# Shaping an antibody interface against RsfS

A strand tryptophan, next in sequence to a loop tryptophan, marks this site on the ribosomal silencing factor RsfS from Bacillota. Around the pair lie glutamates and other aromatic and aliphatic side chains.

Target sequence: MTREPGSGSRKLALLAAETAADKKAHDVQLLEVGRVSIIADYFLLGTGTSATQVHAICDHLVEQLKKEGHQALRIEGYREGWWVVLDYGGLVIHIFQPEARAFYDLERLWSEAPPVDLRTP

Starting antibody Fv: VH: QVQLQQSGPRLVRPSQTLSLTCAISGDSINSYLIAWSWIRQSPSRGLEWLGRTAWLGKWDNEYAVSVKSRITVNPDTSRNQFTLQLNSVTPEDTALYYCARGPAPPIEGGLDYWGQGTLVTVSS VL: QSALTQPASVSGSPGQSITISCTGTSSDIGRYNLVTWYQQHPDKAPKVLLYYVSYRPSGVSSRFSGSKSGNTASLTISGLQAEDQADYHCSSGTTGGRYVFGGGTKLTVL

The predicted pose of the binder on its target:
Amino acid sequence: MTREPGSGSRKLALLAAETAADKKAHDVQLLEVGRVSIIADYFLLGTGTSATQVHAICDHLVEQLKKEGHQALRIEGYREGWWVVLDYGGLVIHIFQPEARAFYDLERLWSEAPPVDLRTP
Amino acid sequence: QVQLQQSGPRLVRPSQTLSLTCAISGDSINSYLIAWSWIRQSPSRGLEWLGRTAWLGKWDNEYAVSVKSRITVNPDTSRNQFTLQLNSVTPEDTALYYCARGPAPPIEGGLDYWGQGTLVTVSS
Amino acid sequence: QSALTQPASVSGSPGQSITISCTGTSSDIGRYNLVTWYQQHPDKAPKVLLYYVSYRPSGVSSRFSGSKSGNTASLTISGLQAEDQADYHCSSGTTGGRYVFGGGTKLTVL
């Protein structure tokens, strides 16, 4: 059973993807996980090359999304900067260091979720 | 306070299935980003991580290579517990078995709550 | 045999510092910062001392410190006390999202 994502979550997801890319996150990918799970409508994946860059990307995301009226419900893993989760409800943002992205293999876990083409808003 | 209470048989015959249960109080098994693991300990091999189940937005299981073909770890949300099933046991599976809780990725905090342990003997 | 190598035993006198090594490979300790140290007293379950190589949980004494270099992680206990006499275990993440343990080290306080 697939679940159609909400239009408000999509707008937020596209904004977040753009924001992460603006802060030089690598391998930015947006997945429509709502098609296969009730946990969220979208996952945004991005990579920072160090804990410092992961923190910078996450700080920028939190700041920019707050300006648009969105407050994170929960932030996990920020201290380590190994893999940070920014949970906005319908959108869950994952910012990894490269080895964390490989170790946890989140793309494989969610391989049934369709990617969003970020070049055509 | 989180508590893990283990139950299950203490003697299992070779070739049978070892089944253990870990009941959880003070937390929910479907807490997001929490892993529920089984570990065993023997004098000859020390501690050995066997596997875990975790709620990551869907149930995600991972098992040690050494037991992957024989093991299942199952969550049970209705009873707030999780189980270990280890098939086709031999005397080498004799060990003190623990269940444990720890953060799942992205949080790395180690296994912070452990059950009391269940000594399981595999013998005729 | 255990995937990570620890000395079988180590000893020290009260007040001294001791170090316990945990050696793995480029597929575990050498690749990830997912090292956890546990203390285990007789007839009790293990207790986390350090995680993520060097982070101490709330309530763990600053006498316990951790580091790693290459494929080897180290637990250092400074100001050794009688109650530190216990077994010490290391663990690490390894390929495939899995975890492995060392064989354990028995610390004797003389």

All structures and outcomes here are computed predictions, not measurements. Binder residues carry HC or LC for heavy or light chain, numbered sequentially along each; unprefixed residues are the target's. Each candidate is compared with the parent sequence, the best design so far.

## The heavy-chain loops and the light-chain rim

The first candidate has tryptophan in place of HC Pro105, which rests against Trp83 and Tyr104, and phenylalanine in place of LC Tyr52, which meets Glu80 and Trp82. The replacements leave the predicted hold as it was. Tryptophan trades Tyr104 for Leu106 and Leu109, perhaps an even exchange, while phenylalanine keeps its partners without a hydroxyl.

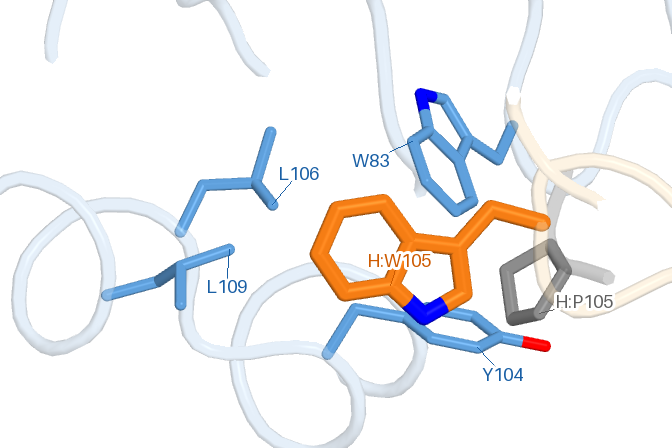
Tryptophan (orange) in place of HC Pro105 (gray), with target Trp83, Tyr104, Leu106 and Leu109 (blue). The close-ups each come from a single predicted structure, whose polar contacts are dashed; the text follows the consensus of the predictions, so the two can differ.

Next comes arginine in place of HC Lys58, which touches Leu109 and Trp110 and hydrogen-bonds to the Leu109 backbone, with lysine in place of LC Tyr55, a neighbor of Arg79 and Glu80. Modelled binding is essentially unaffected. Arginine preserves the old contacts and adds a salt bridge to Glu112, while the new lysine loses Arg79. Gain and loss may cancel.

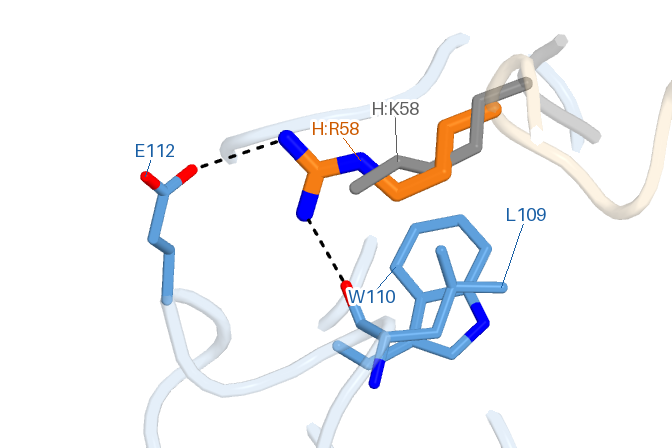
Arginine in place of HC Lys58, with Leu109, Trp110 and Glu112.

Another candidate puts tyrosine in place of HC Trp55 and glutamine in place of HC Ile107; the old residues only graze Ile39 and Gly77, respectively. Prediction places it above the parent sequence, and both replacements carry forward. Tyrosine remains peripheral, but glutamine settles against Glu80, Trp82 and Trp83 and hydrogen-bonds to the Trp83 backbone. An amide plausibly suits this partly polar spot, although HC Arg52, Leu56 and Lys58 also gain contacts.

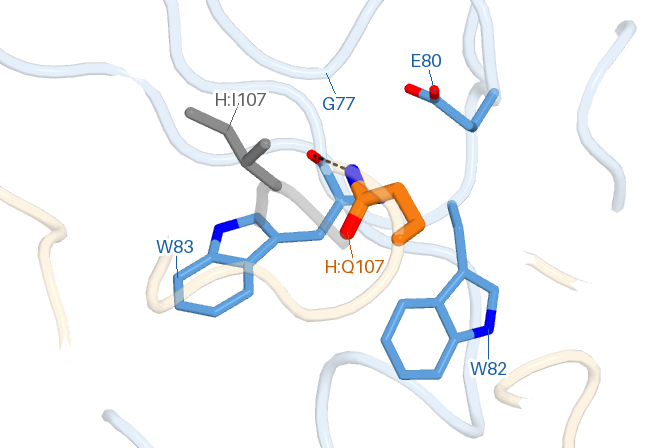
Glutamine in place of HC Ile107, the old binder overlaid on the new pose, with Gly77, Glu80, Trp82 and Trp83.

## Around Phe103, Tyr104 and Leu109

HC Leu56 now lies against Tyr104 and Leu109, and HC Asp60 against Leu109. With isoleucine in place of HC Leu56 and valine in place of HC Asp60, binding is expected to go down. Valine retains Leu109, but isoleucine merely brushes its neighbors. Branching nearer the backbone may spoil the fit even though the residue stays hydrophobic.

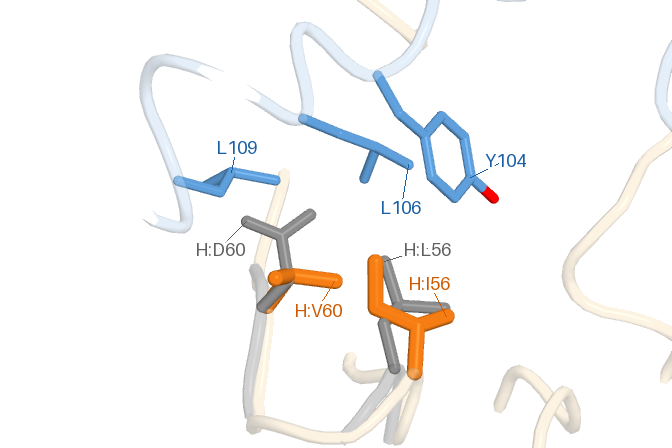
Isoleucine in place of HC Leu56 and valine in place of HC Asp60, with Tyr104, Leu106 and Leu109.

Consider tyrosine in place of HC Gln107, the partner of the Trp83 backbone, and tryptophan in place of LC Leu34, which contacts Trp82 and Phe103. The pair is predicted to be strongly detrimental. Tyrosine meets Trp82, Glu99 and Ala100 but lacks the backbone bond; tryptophan bonds to Glu99 and exchanges Trp82 for Ala102. The larger rings probably cannot fit the original arrangement.

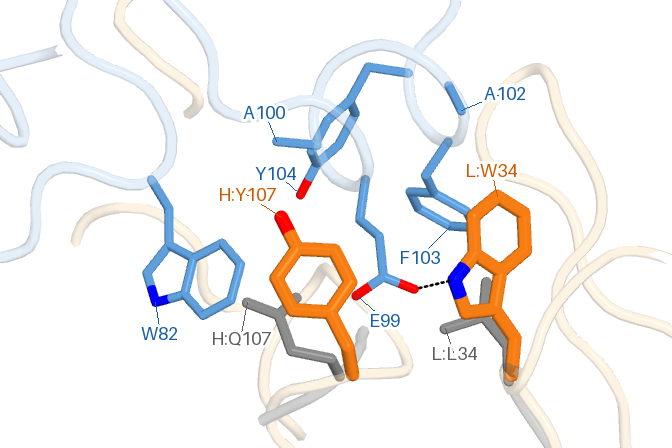
Tyrosine in place of HC Gln107 and tryptophan in place of LC Leu34, the old binder overlaid on the new pose, with Trp82, Glu99 and Phe103.

HC Lys58 engages Leu109, Trp110 and Glu112, and HC Asp60 also touches Leu109. Valine in place of HC Lys58, with tryptophan in place of HC Asp60, leaves the computed hold looser. Tryptophan reaches Tyr104, but HC Arg52 and HC Leu56 lose it, suggesting displacement. Valine gives up the salt bridge and the Leu109 backbone bond, which may add to the cost.

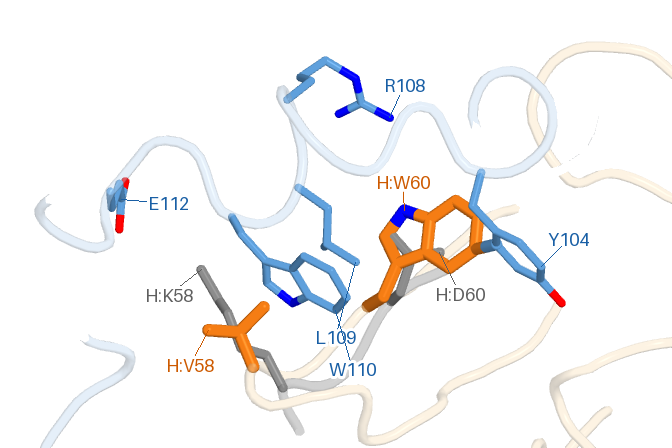
Valine in place of HC Lys58 and tryptophan in place of HC Asp60, with Tyr104, Leu109, Trp110 and Glu112.

## The strands and the acidic patch

One candidate combines arginine in place of HC Tyr32, now against Ile39 and Val92, with leucine in place of LC Tyr52, beside Glu80 and Trp82. Predicted binding suffers. Arginine forms a salt bridge with Asp87 but leaves Val92, while leucine keeps the same neighbors. The new charge pair apparently does not repay the lost aromatic surfaces and the packing lost elsewhere at Tyr104 and Trp83.

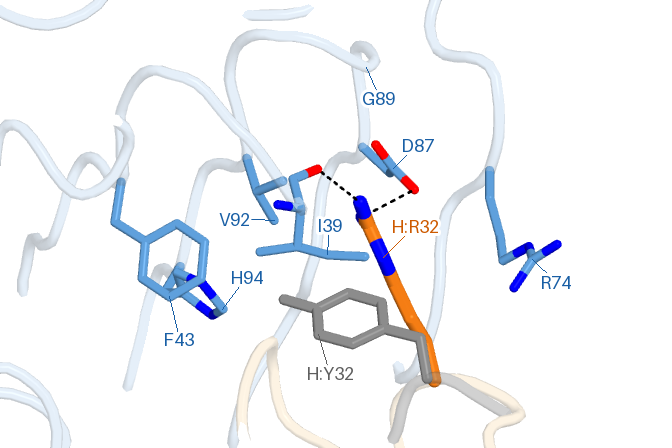
Arginine in place of HC Tyr32, with Ile39, Asp87 and Val92.

HC Glu108 hydrogen-bonds to the Gly77 backbone near Glu76 and Glu80, and LC Thr94 skims Phe103. Tyrosine in place of HC Glu108, with alanine in place of LC Thr94, is computed to rank above the parent sequence, and both are kept. Tyrosine lies along Glu76 and Gly77 and bonds to the Trp83 backbone; alanine remains marginal. Relief of repulsion between carboxylates is a likely reason, though neither replacement is tested alone.

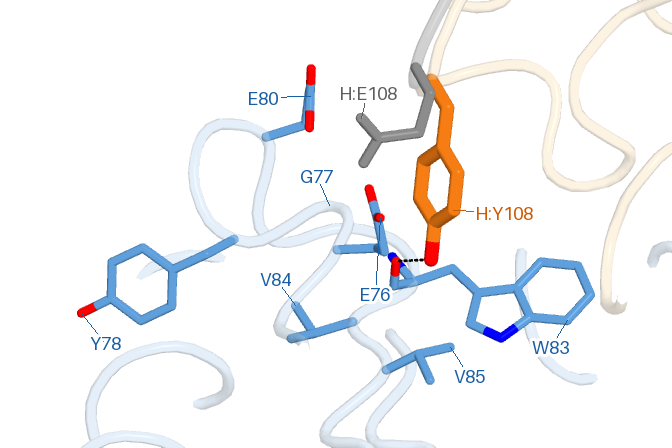
Tyrosine in place of HC Glu108, with Glu76, Gly77, Glu80 and Trp83.

HC Gln107 now bonds to the backbones of Gly77 and Trp83, and LC Ala94 sits at the edge of Phe103. With arginine in place of HC Gln107 and threonine in place of LC Ala94, binding is expected to fall sharply. Threonine's contact is just as faint, while arginine loses the bonds and both tryptophans. Despite a charge complementary to the patch, it seems too long for this spot.

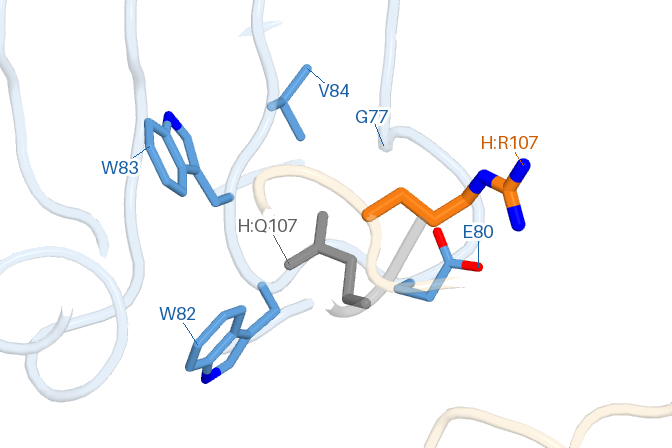
Arginine in place of HC Gln107, with Gly77, Glu80, Trp82 and Trp83.

Both HC Gln107 and HC Tyr108 hydrogen-bond to the Trp83 backbone. Glutamate in place of each is predicted to be highly detrimental. Those bonds vanish, although HC Glu107 finds Tyr104 and HC Glu108 finds the Gly77 backbone, again near Glu76 and Glu80. Repulsion probably contributes, as may a carboxylate's inability to donate hydrogen bonds.

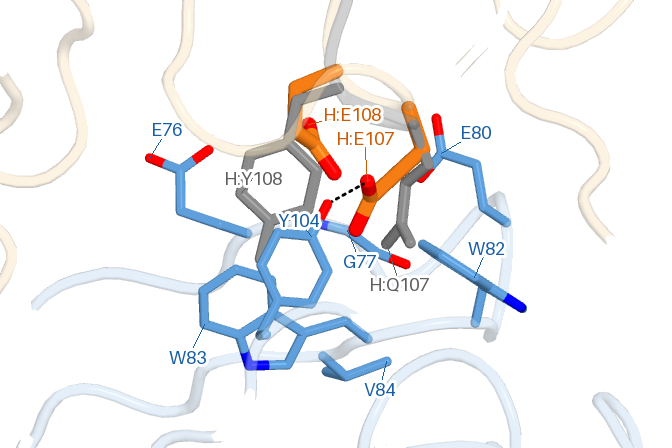
Glutamate in place of both HC Gln107 and HC Tyr108, with Glu76, Glu80, Trp83 and Tyr104.

## The Phe103 helix and the target's loops

LC Tyr32 rests on Glu99 and Phe103, and LC Gly97 shares a main-chain hydrogen bond with Phe103. Lysine in place of LC Tyr32, with leucine in place of LC Gly97, leaves the modelled hold far looser. Lysine keeps Phe103 but loses Glu99 despite their opposite charges. Leucine reaches Tyr104 and Leu106, but the main-chain bond disappears. Either the ring's breadth or glycine's conformational freedom could be what is missed.

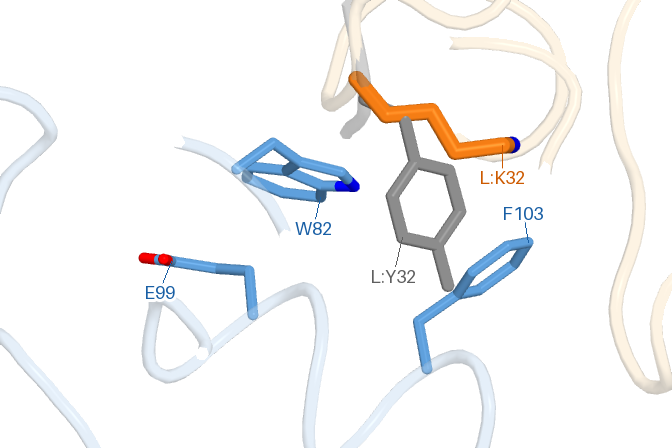
Lysine in place of LC Tyr32, with Trp82, Glu99 and Phe103.

The next candidate has methionine in place of HC Tyr55, now against Ile39, and phenylalanine in place of LC Tyr99, against Phe103. Predicted binding improves, and this becomes the parent sequence. The partners are unchanged, so the contacts do not explain the gain. Possibly, less polar side chains suit these hydrophobic neighbors.

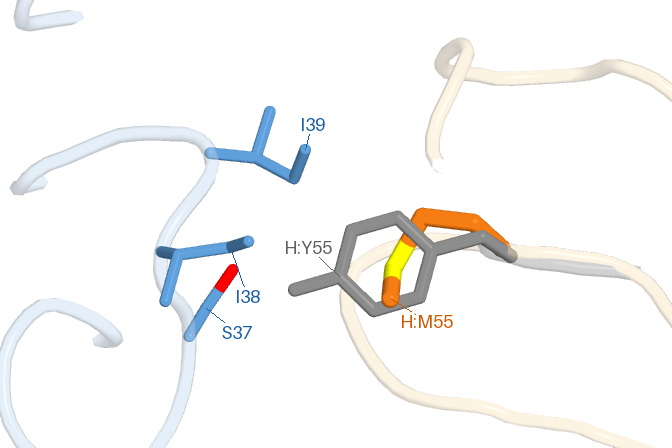
Methionine in place of HC Tyr55, with Ser37, Ile38 and Ile39.

Now take tyrosine in place of HC Lys58, which touches Leu109 and pairs with Glu112, and phenylalanine in place of LC Tyr55, against Arg79 and Glu80. Computation puts the candidate about level with the parent sequence, which stays. Phenylalanine keeps its partners. Tyrosine spreads over Val36, Leu109, Trp110 and Glu112 and bonds to the Ala113 backbone, perhaps offsetting the lost salt bridge.

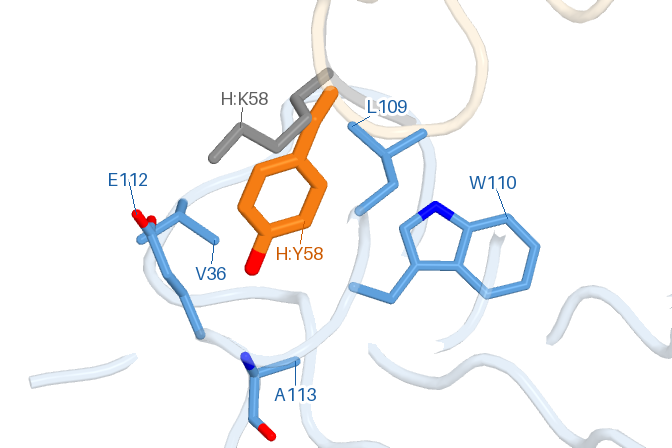
Tyrosine in place of HC Lys58, with Val36, Leu109, Trp110, Glu112 and Ala113.

The backbone of HC Ala104 bonds to Tyr104, and LC Leu34 contacts Trp82 and Phe103. With leucine in place of HC Ala104 and methionine in place of LC Leu34, binding is expected to drop steeply. Local contacts persist, and the new leucine adds Trp83, but HC Tyr32 loses Ile39, Phe43 and its hydrogen bond to His94. Added bulk may shift the binder, with the cost paid in another loop.

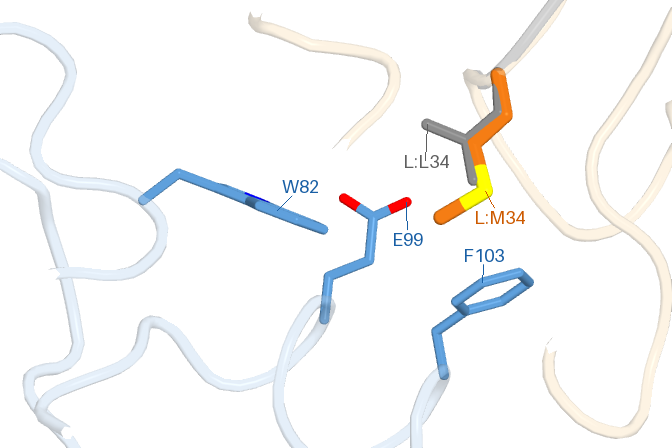
Methionine in place of LC Leu34, the old binder overlaid on the new pose, with Trp82, Glu99 and Phe103.

## The whole interface

The best design carries HC Met55, HC Gln107, HC Tyr108, LC Ala94 and LC Phe99. Its interface is confidently modelled, and its predicted binding is far better than the starting antibody's.

Final sequence: VH: QVQLQQSGPRLVRPSQTLSLTCAISGDSINSYLIAWSWIRQSPSRGLEWLGRTAMLGKWDNEYAVSVKSRITVNPDTSRNQFTLQLNSVTPEDTALYYCARGPAPPQYGGLDYWGQGTLVTVSS VL: QSALTQPASVSGSPGQSITISCTGTSSDIGRYNLVTWYQQHPDKAPKVLLYYVSYRPSGVSSRFSGSKSGNTASLTISGLQAEDQADYHCSSGATGGRFVFGGGTKLTVL

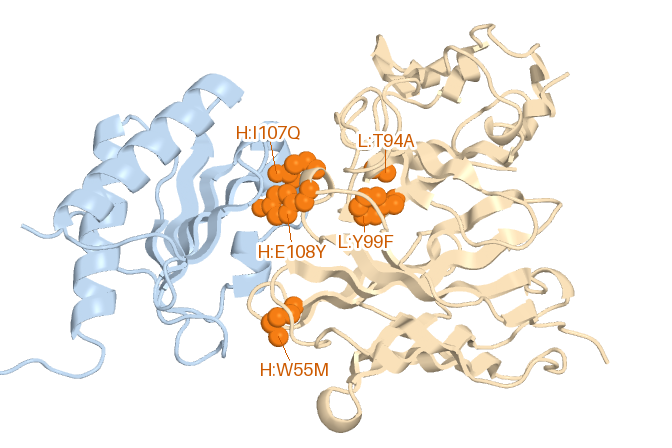
The final complex, target pale blue and binder pale orange, with side chains that differ from the start as orange spheres.

The predictions favor neutral hydrogen-bonding residues at the Trp83 backbone: glutamine at HC 107 and tyrosine at HC 108. Around Trp82 and Phe103 they favor hydrophobic cover from LC Tyr32, Leu34 and Phe99, with glycine at LC 97. On the flanks, HC Tyr32 and HC Met55 cover Ile39, and HC Leu56 spans Tyr104 and Leu109. HC 58 appears to accept several long side chains: lysine, arginine or tyrosine.

Because replacements come in pairs, individual preferences remain inferences. With that limit, the predictions argue against carboxylates near Glu76 and Glu80, beta-branched residues at HC 56 and 58, larger or longer side chains at HC 104 and LC 34, and giving up backbone hydrogen bonds for extra packing or charge.